# Fitting a helical minibinder to a P-II family nitrogen regulator

The surface covered by this binder centred on a short helical stretch of the target, a P-II family nitrogen regulator from Nitrospirota. There a proline and a tyrosine lay between two lysines, followed by a run of mostly acidic side chains. Nearby strands and a serine-bearing loop completed the site.

Target sequence: MKMIEAIIKPYKLDDVKEALVEIGVQGMTVSEVKGFGRQKGSKETYRGAEYTTDFIPKVKIELYVADNSVQKVVDTIVRSAKSGSVGDGKIFVSDISHVVRIRTGETGESAL

Starting sequence of the 93-residue minibinder: SLEEALRELERVIQALPPRHRRRAYRRFRRALRNVQFAFGLRNLEGVLNHPQAREMYADMVQFFIRKYRRVRERIENGEGAQVEAEEEAEDAQ

Predicted starting complex, target first:
């Protein structure tokens, strides 16, 4: 079982969500995050050196899938979020060793 | 410029059949609200006056231009029924 995290630009959220629902993803968690890195934006000069100073708002989507669904989900997110611009985002895939549904005590994929 | 990009977006959306135009404007407004919310801004004036939000808005406008050019191409290539089915599924969510 895998967790998939996608960090994307806020205005792409609806398109990514809709594409995931289209392929049968039933649940996801969305959170507001901020990122720092080399992106177009304001620059500040301090003592003659140039600095990029701002965190940029992004949206993080988290979802949990069976191992055999990972590639389809990743491909769907890439297709729906890709624009070719700096800051298009990243997708991370992690192993999940244990899941428990709080209401029922169900474990494993039945708890999803 | 952002002004030029907004004029191009308007042209692209206006080239769509009427029902697709209404949905395109609705989707664009929702995406703008997502930018406003992410930056803690109340309106478009706030976005335009916030350098990072304005840059993201400019990116968003370019993204929507490409998106709706693709939608138009699909309709012209005989995929209109598929586009409508996808939009119906989206509206049902």
């Amino acid at each position: 079982m895998k967790m998939i995290e996608a960090i994307i630009k806020p205005y792409k959220l609806d398109d990514v969500k809709e594409a995931l629902v289209e392929i049968g993803v039933q649940g996801m968690t969305v959170s507001e995050v901020k990122g720092f890195g080399r992106q177009k934006g304001s620059k500040e000069t301090y003592r003659g050196a140039e600095y990029t100073t701002d965190f940029i708002p992004k949206v993080k989507i988290e979802l949990y899938v069976a191992d055999n669904s990972v590639q389809k989900v990743v491909d769907t997110i890439v297709r729906s979020a890709k624009s070719g611009s700096v800051g298009d985002g990243k997708i991370f895939v992690s192993d999940i060793s244990h899941v428990v549904r709080i209401r029922t005590g169900e474990t494993g994929e039945s708890a999803l | 410029s952002l002004e030029e990009a907004l004029r191009e977006l308007e042209r692209v959306i206006q080239a769509l059949p009427p029902r697709h135009r209404r949905r395109a404007y609705r989707r664009f407004r929702r995406a703008l609200r997502n930018v406003q919310f992410a930056f803690g801004l109340r309106n478009l004036e706030g976005v335009l006056n916030h350098p990072q939000a304005r840059e993201m808005y400019a990116d968003m406008v370019q993204f929507f231009i490409r998106k709706y050019r693709r939608v138009r191409e699909r309709i012209e290539n005989g995929e209109g029924a598929q586009v409508e089915a996808e939009e119906e599924a989206e509206d049902a969510q």

None of these binders was made or tested; all structures and binding effects were computed.

In the starting model, binder helices 2 and 4 lay around target P10 and Y11, and helix 5 ran near target E18 and E22. Each trial made a substitution in the reference, meaning the best design up to that point, and was judged against it.

## Around the target's P10 and Y11

The predicted outcome of the first trial, V35W, was a large loss of binding to the target. V35, on binder helix 2, had rested against the ring of target Y11. With tryptophan there, the binder could not be placed reliably on the target, so no new contacts could be read. A likely explanation was that the bulky indole did not fit a space suited to valine.

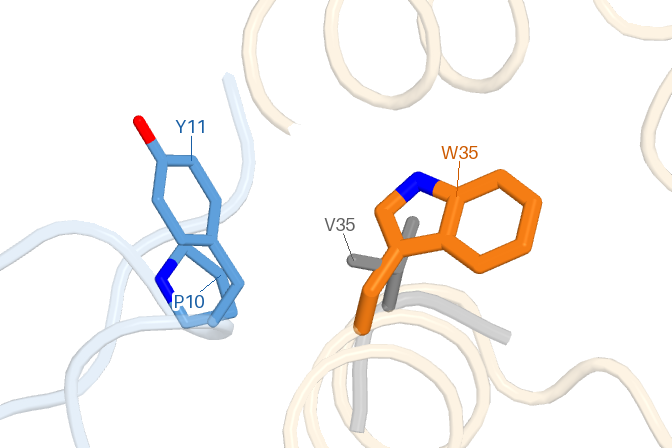
V35W beside target P10 and Y11, with the old side chain in gray, the new one in orange and target residues in blue. Only one of the repeated predictions is pictured each time, with dashes for its possible hydrogen bonds; the description keeps to bonds found in a majority of the models.

The sequence containing A31K was predicted to bind more loosely. Binder A31, a helical turn from V35, had also touched target Y11, and the variant had no dependable bound arrangement. Alanine lets a helix approach its partner closely, so a long, charged lysine may have crowded the tyrosine, even with acidic target residues nearby.

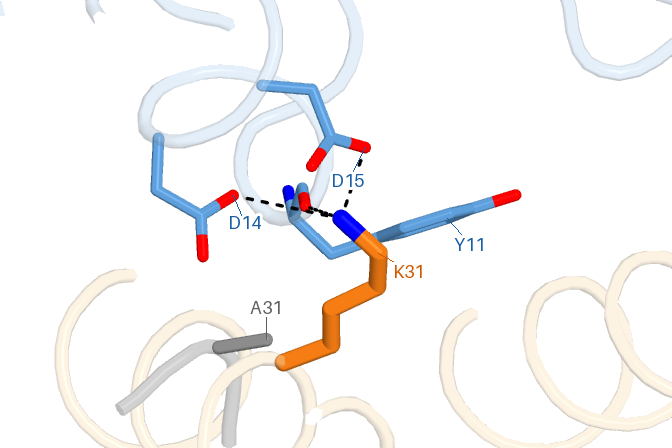
A31K with target Y11, D14 and D15.

For the D59E variant, the computed strength of binding shrank. On binder helix 4, D59 had formed a salt bridge, a close pairing of opposite charges, with target K9 while lying against Y11. The glutamate's contacts were uncertain because the complex was poorly defined. Since the charge was conserved, the extra methylene probably put the carboxylate in a less useful place.

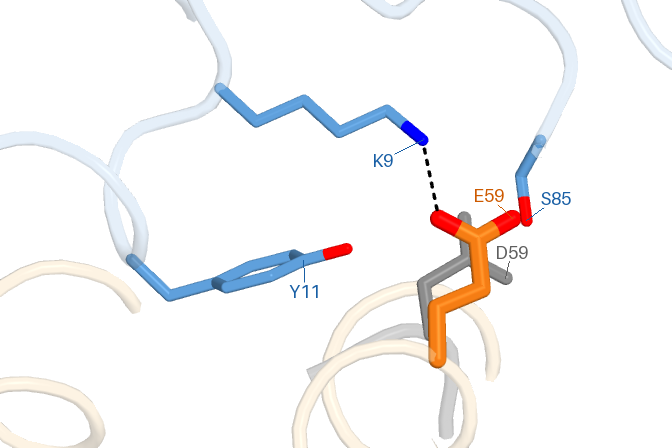
D59E with target K9, Y11 and S85.

M56L resulted in a predicted loss of binding. Binder M56, also on helix 4, had lain across target P10 and Y11, whereas the leucine variant gave no trustworthy placement. Both side chains are hydrophobic and similar in size, but the flexible, unbranched methionine may have followed this surface better. The starting design remained the reference.

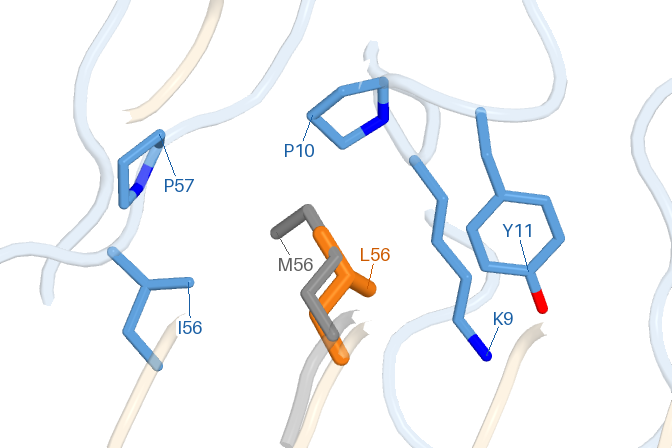
M56L with target K9, P10, Y11, I56 and P57.

## Along the target helix, from Y11 to E18

The sequence containing R27K bound the target more tightly in the prediction. On binder helix 2, R27 had formed salt bridges with target D15 and E18. Lysine kept the bridge to E18, while binder R30 now sat near the similarly charged target K17. A positive charge suited this acidic patch in either form, and the contacts did not explain lysine's advantage. R27K was carried forward into the reference.

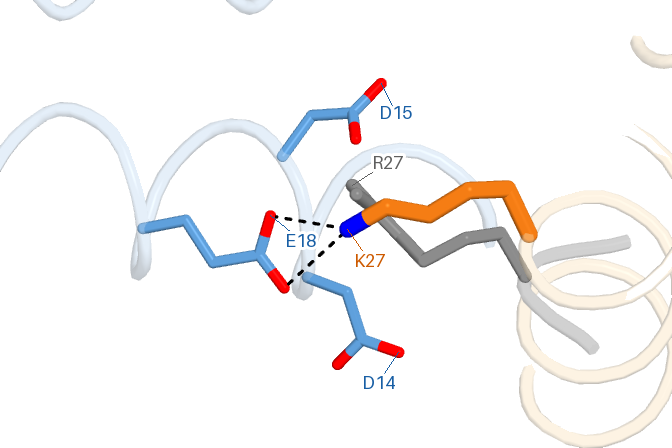
R27K with target D14, D15 and E18.

With F63R, the predicted strength of binding fell sharply. In the reference, F63 on binder helix 4 had pressed against target Y11, K12 and S83. The arginine variant could not be positioned with any certainty. Bringing a positive charge next to target K12 was a plausible cause, and the substitution was dropped.

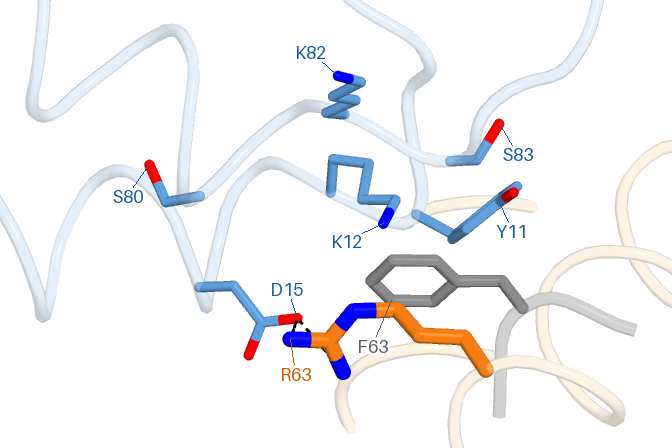
F63R with target Y11, K12, D15, K82 and S83.

The computed outcome of M60S was a large loss of binding. M60, on binder helix 4, had been part of the nonpolar surface around target Y11, and with serine no reliable complex emerged. The short, polar side chain probably left part of the ring uncovered. The reference kept methionine.

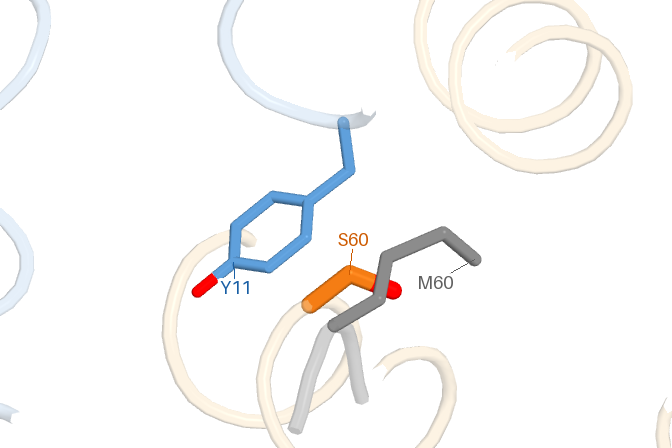
M60S beside target Y11.

## The flanks of the central patch

The sequence containing Q52H was predicted to bind with about the same tightness. Q52, on binder helix 4, had leaned on target I56 in a neighbouring strand, and histidine did likewise. Either polar side chain apparently offered enough surface for this contact, and the reference was unchanged.

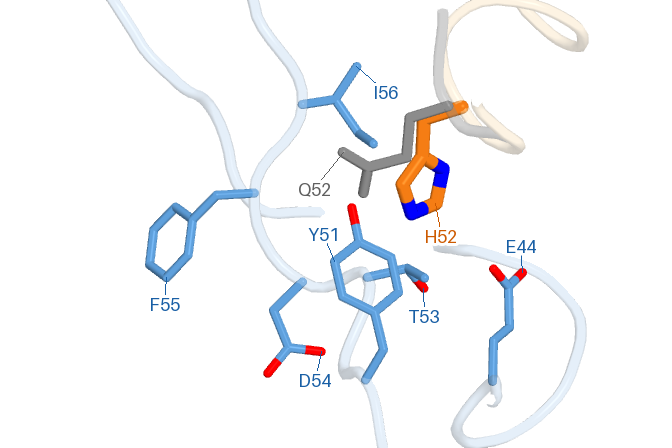
Q52H with target Y51, T53, D54, F55 and I56.

For the R30E variant, modelled binding weakened. R30, on binder helix 2, had lain against target D14 and formed a salt bridge with it, although it was also near target K17. Glutamate lost that bridge and placed a negative charge close to target D14 and E18. Binder E90 was no longer near the like-charged target E22, but any relief seemed too small to offset turning attraction into repulsion at position 30.

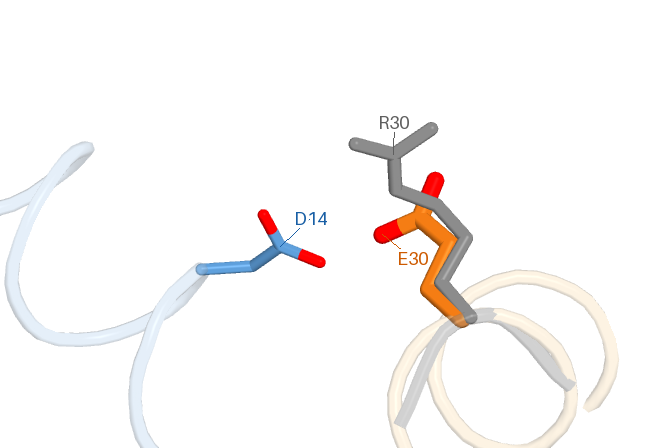
R30E beside target D14.

A38Q led to a large predicted loss of binding. The methyl group of A38, on binder helix 2, had sat against target P10, and the glutamine variant lacked a well-defined bound position. As at position 31, the helix probably approached too closely to accommodate a long polar side chain.

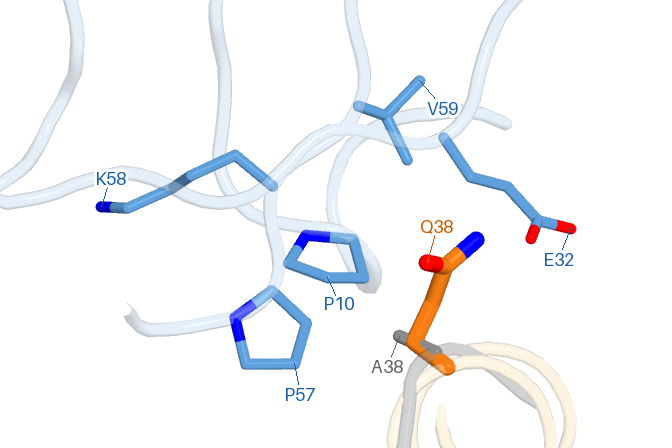
A38Q with target P10, E32, P57, K58 and V59.

The sequence containing E55Q was computed to bind more loosely. Neither E55 in the reference nor the new glutamine held a steady contact with the target. A turn along helix 4, however, binder D59 lost its salt bridge with target K9 and its hydrogen bonds to target Y11 and S85. The cost therefore appeared to be indirect, arising through a neighbour. The reference still carried R27K alone.

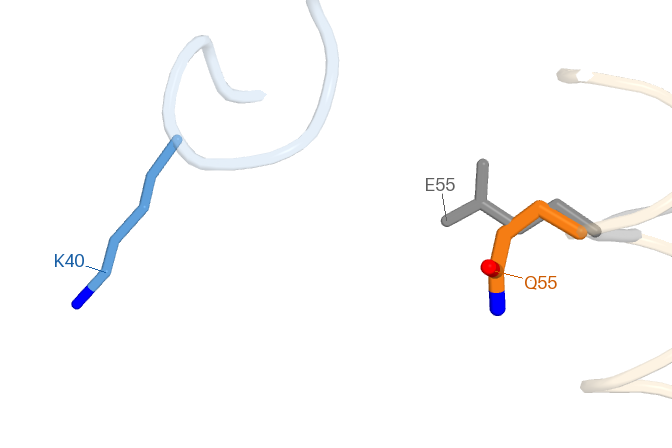
E55Q beside target K40.

For the F37I variant, the predicted strength of binding grew. F37, on binder helix 2, had only grazed target E32, and isoleucine did the same. Elsewhere, binder E90 ceased to lie near target E22, which may have eased repulsion, but the contacts at position 37 itself did not account for the gain. F37I joined R27K in the reference.

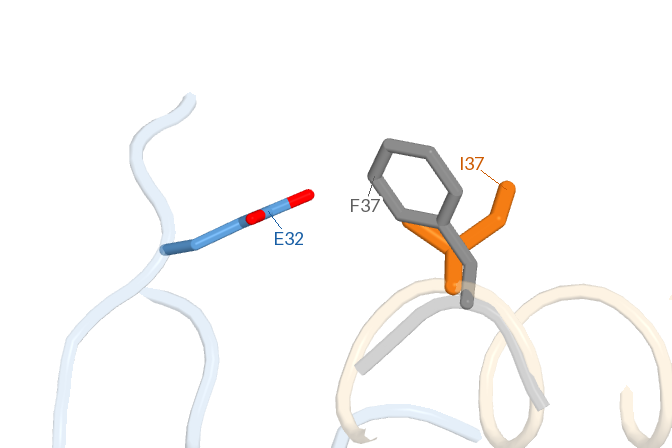
F37I beside target E32.

## The charged surface from K12 to E22

The predicted outcome of F63D was a gain in binding. Binder F63 had contacted target Y11, K12 and S83. Aspartate still touched Y11 and S83 and now formed a salt bridge with K12. The gain came although binder R30 lost its packing against target D14, binder A31 lost contact with target Y11, and binder E90 again approached target E22. Together with the earlier arginine result, this suggested that complementing the charge of K12 mattered more than having an aromatic ring. F63D was carried forward.

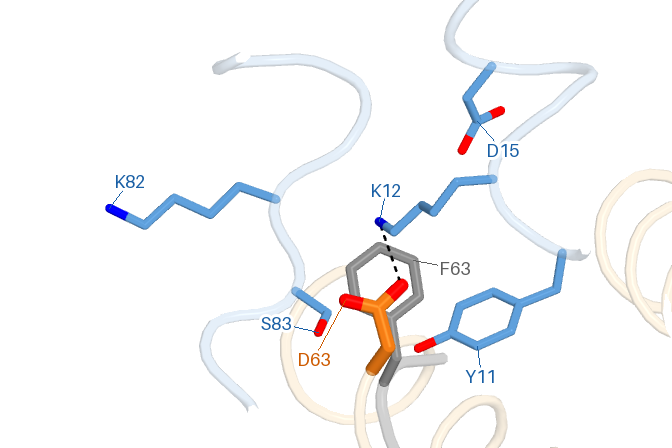
F63D with target Y11, K12, D15, K82 and S83.

The sequence containing R23H was predicted to bind more tightly. Neither arginine nor histidine at this position on binder helix 2 made a lasting contact with the target, so the differences lay elsewhere. Binder N34 gained a hydrogen bond to target D14, and binder E90 came to rest against target E18. The unfavourable approaches of binder E90 to target E22 and binder D91 to target E18 disappeared, as did a salt bridge between binder R30 and target E18. A small change in how the binder sat may have been responsible, though these mixed shifts did not establish a cause. R23H entered the reference.

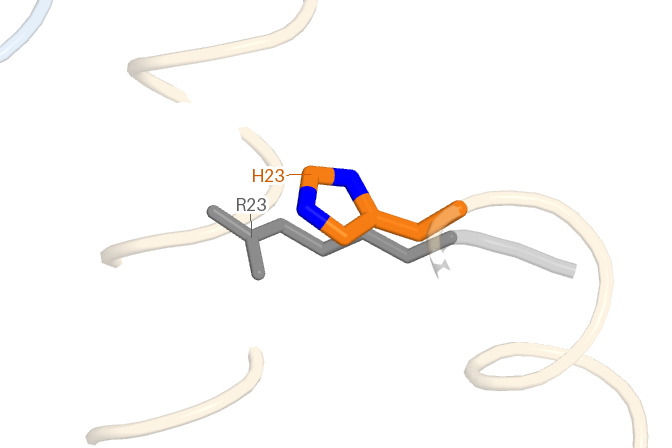
R23H on the binder, with no target residue close enough to be drawn.

For the D63R variant, the computed strength of binding shrank greatly. Arginine still touched target Y11 and S83, but the salt bridge with target K12 was gone, and binder K67 lost its bridge to target D15. Arginine had now fared badly against both phenylalanine and aspartate, supporting the inference that a positive charge was poorly suited to a position beside K12. D63 stayed.

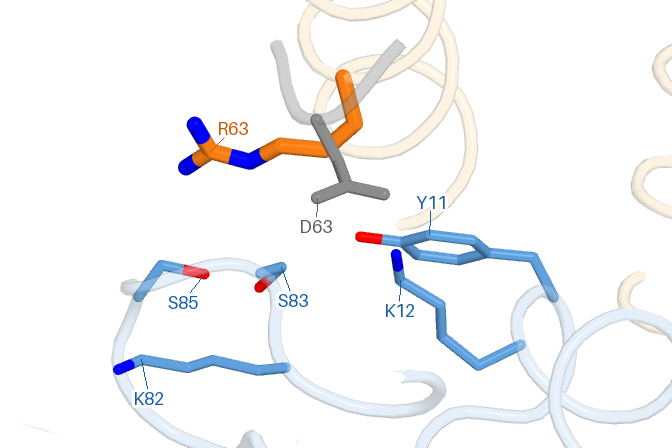
D63R with target Y11, K12, K82, S83 and S85.

## Target Y11 and the neighbouring strands

M60Y produced a large loss of predicted binding. Like methionine, the tyrosine on binder helix 4 lay against target Y11, but binder N34 lost its hydrogen bond to target D14. Merely keeping the Y11 contact was evidently not enough. With both the smaller serine and the larger, stiffer tyrosine faring poorly, the position seemed to need the size and nonpolar flexibility of methionine, which was retained.

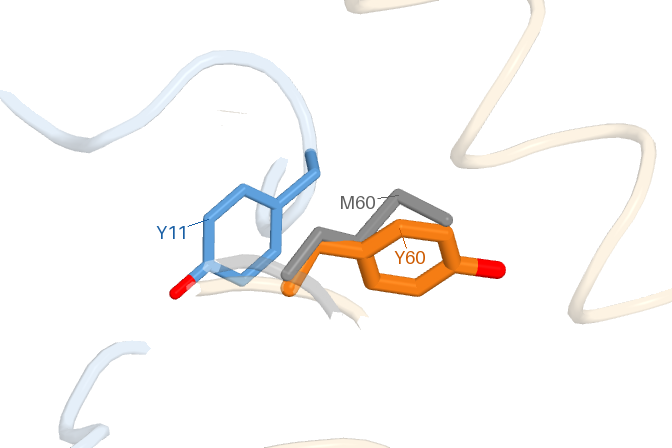
M60Y beside target Y11.

The sequence containing I37R bound with essentially unchanged tightness in the prediction. Where binder I37 had just brushed target E32, arginine made fuller contact, and binder A38 gained a contact with target P57. In exchange, binder N34 lost its hydrogen bond to target D14, and binder Q52 came away from target I56. These gains and losses may have cancelled, and the reference kept isoleucine.

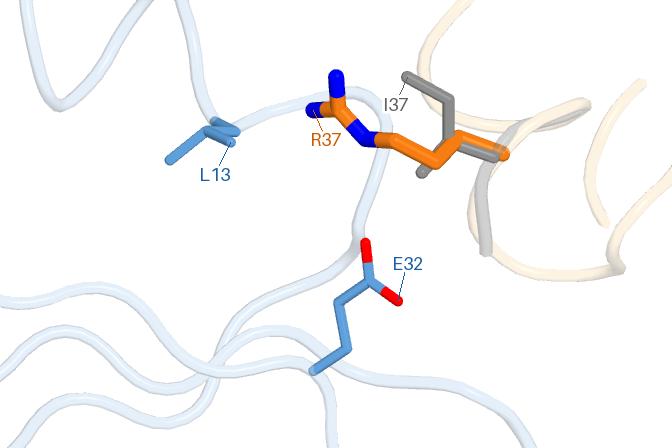
I37R with target L13 and E32.

For the Q52N variant, the predicted strength of binding persisted at about the same level. Asparagine preserved the contact with target I56 and added a hydrogen bond to target D54, while binder K67 lost its salt bridge with target D15. The new hydrogen bond brought no net benefit, perhaps because of that loss, or because exposed polar groups already bond well with water. Q52 remained.

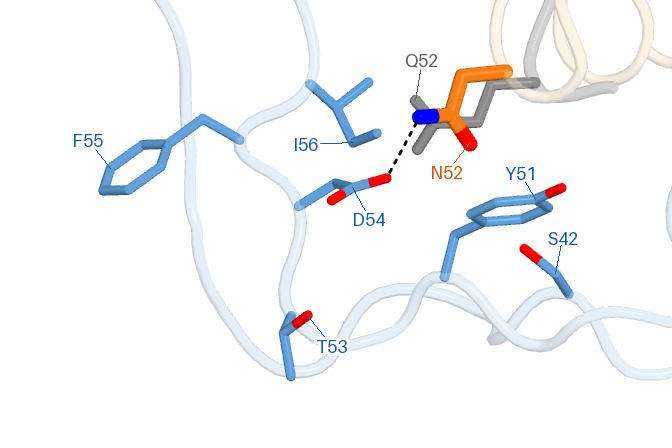
Q52N with target Y51, T53, D54, F55 and I56.

## The interface as a whole

The best design of the series was R23H+R27K+F37I+F63D, which was predicted to bind far better than the start.

Its sequence: SLEEALRELERVIQALPPRHRRHAYRKFRRALRNVQIAFGLRNLEGVLNHPQAREMYADMVQDFIRKYRRVRERIENGEGAQVEAEEEAEDAQ

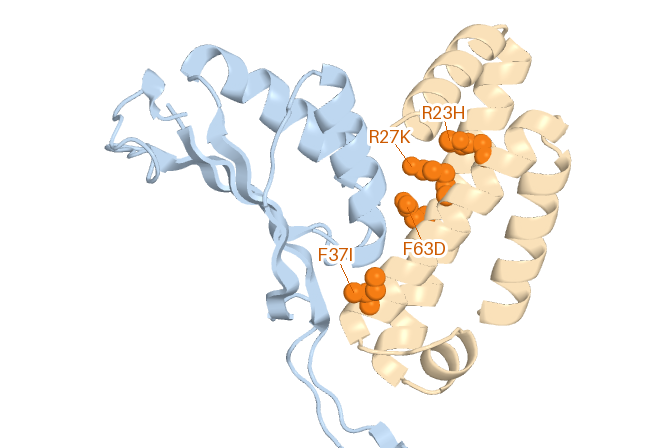
The final complex, with the target in pale blue, the binder in pale orange and the side chains that differ from the start as orange spheres.

This interface was modelled with confidence. Binder V35, M56, D59, M60 and D63 surrounded target Y11, while binder A38 and M56 covered target P10 and binder F39 met target P57. Binder K27 bridged to both target D15 and E18 in this model, and binder R66 formed a hydrogen bond to the backbone of target S83.

Above all, the predictions favored a close nonpolar fit around target P10 and Y11: small alanines at binder positions 31 and 38, a compact valine at 35, and flexible methionines at 56 and 60. Around that centre they favored complementary charges, with aspartates at 59 and 63 facing target K9 and K12, and binder K27, R30 and K67 facing the acidic patch of target D14, D15 and E18. Histidine at 23 and glutamate at 55 were preferred despite lacking steady contacts. Position 52 accepted each polar side chain tried, and at 37 isoleucine improved on phenylalanine, with arginine doing about as well.

The changes to avoid, by these predictions, were added bulk at binder positions 31, 35 and 38, reshaping either methionine, lengthening D59, neutralizing E55, and placing a negative charge at 30 or a positive charge at 63.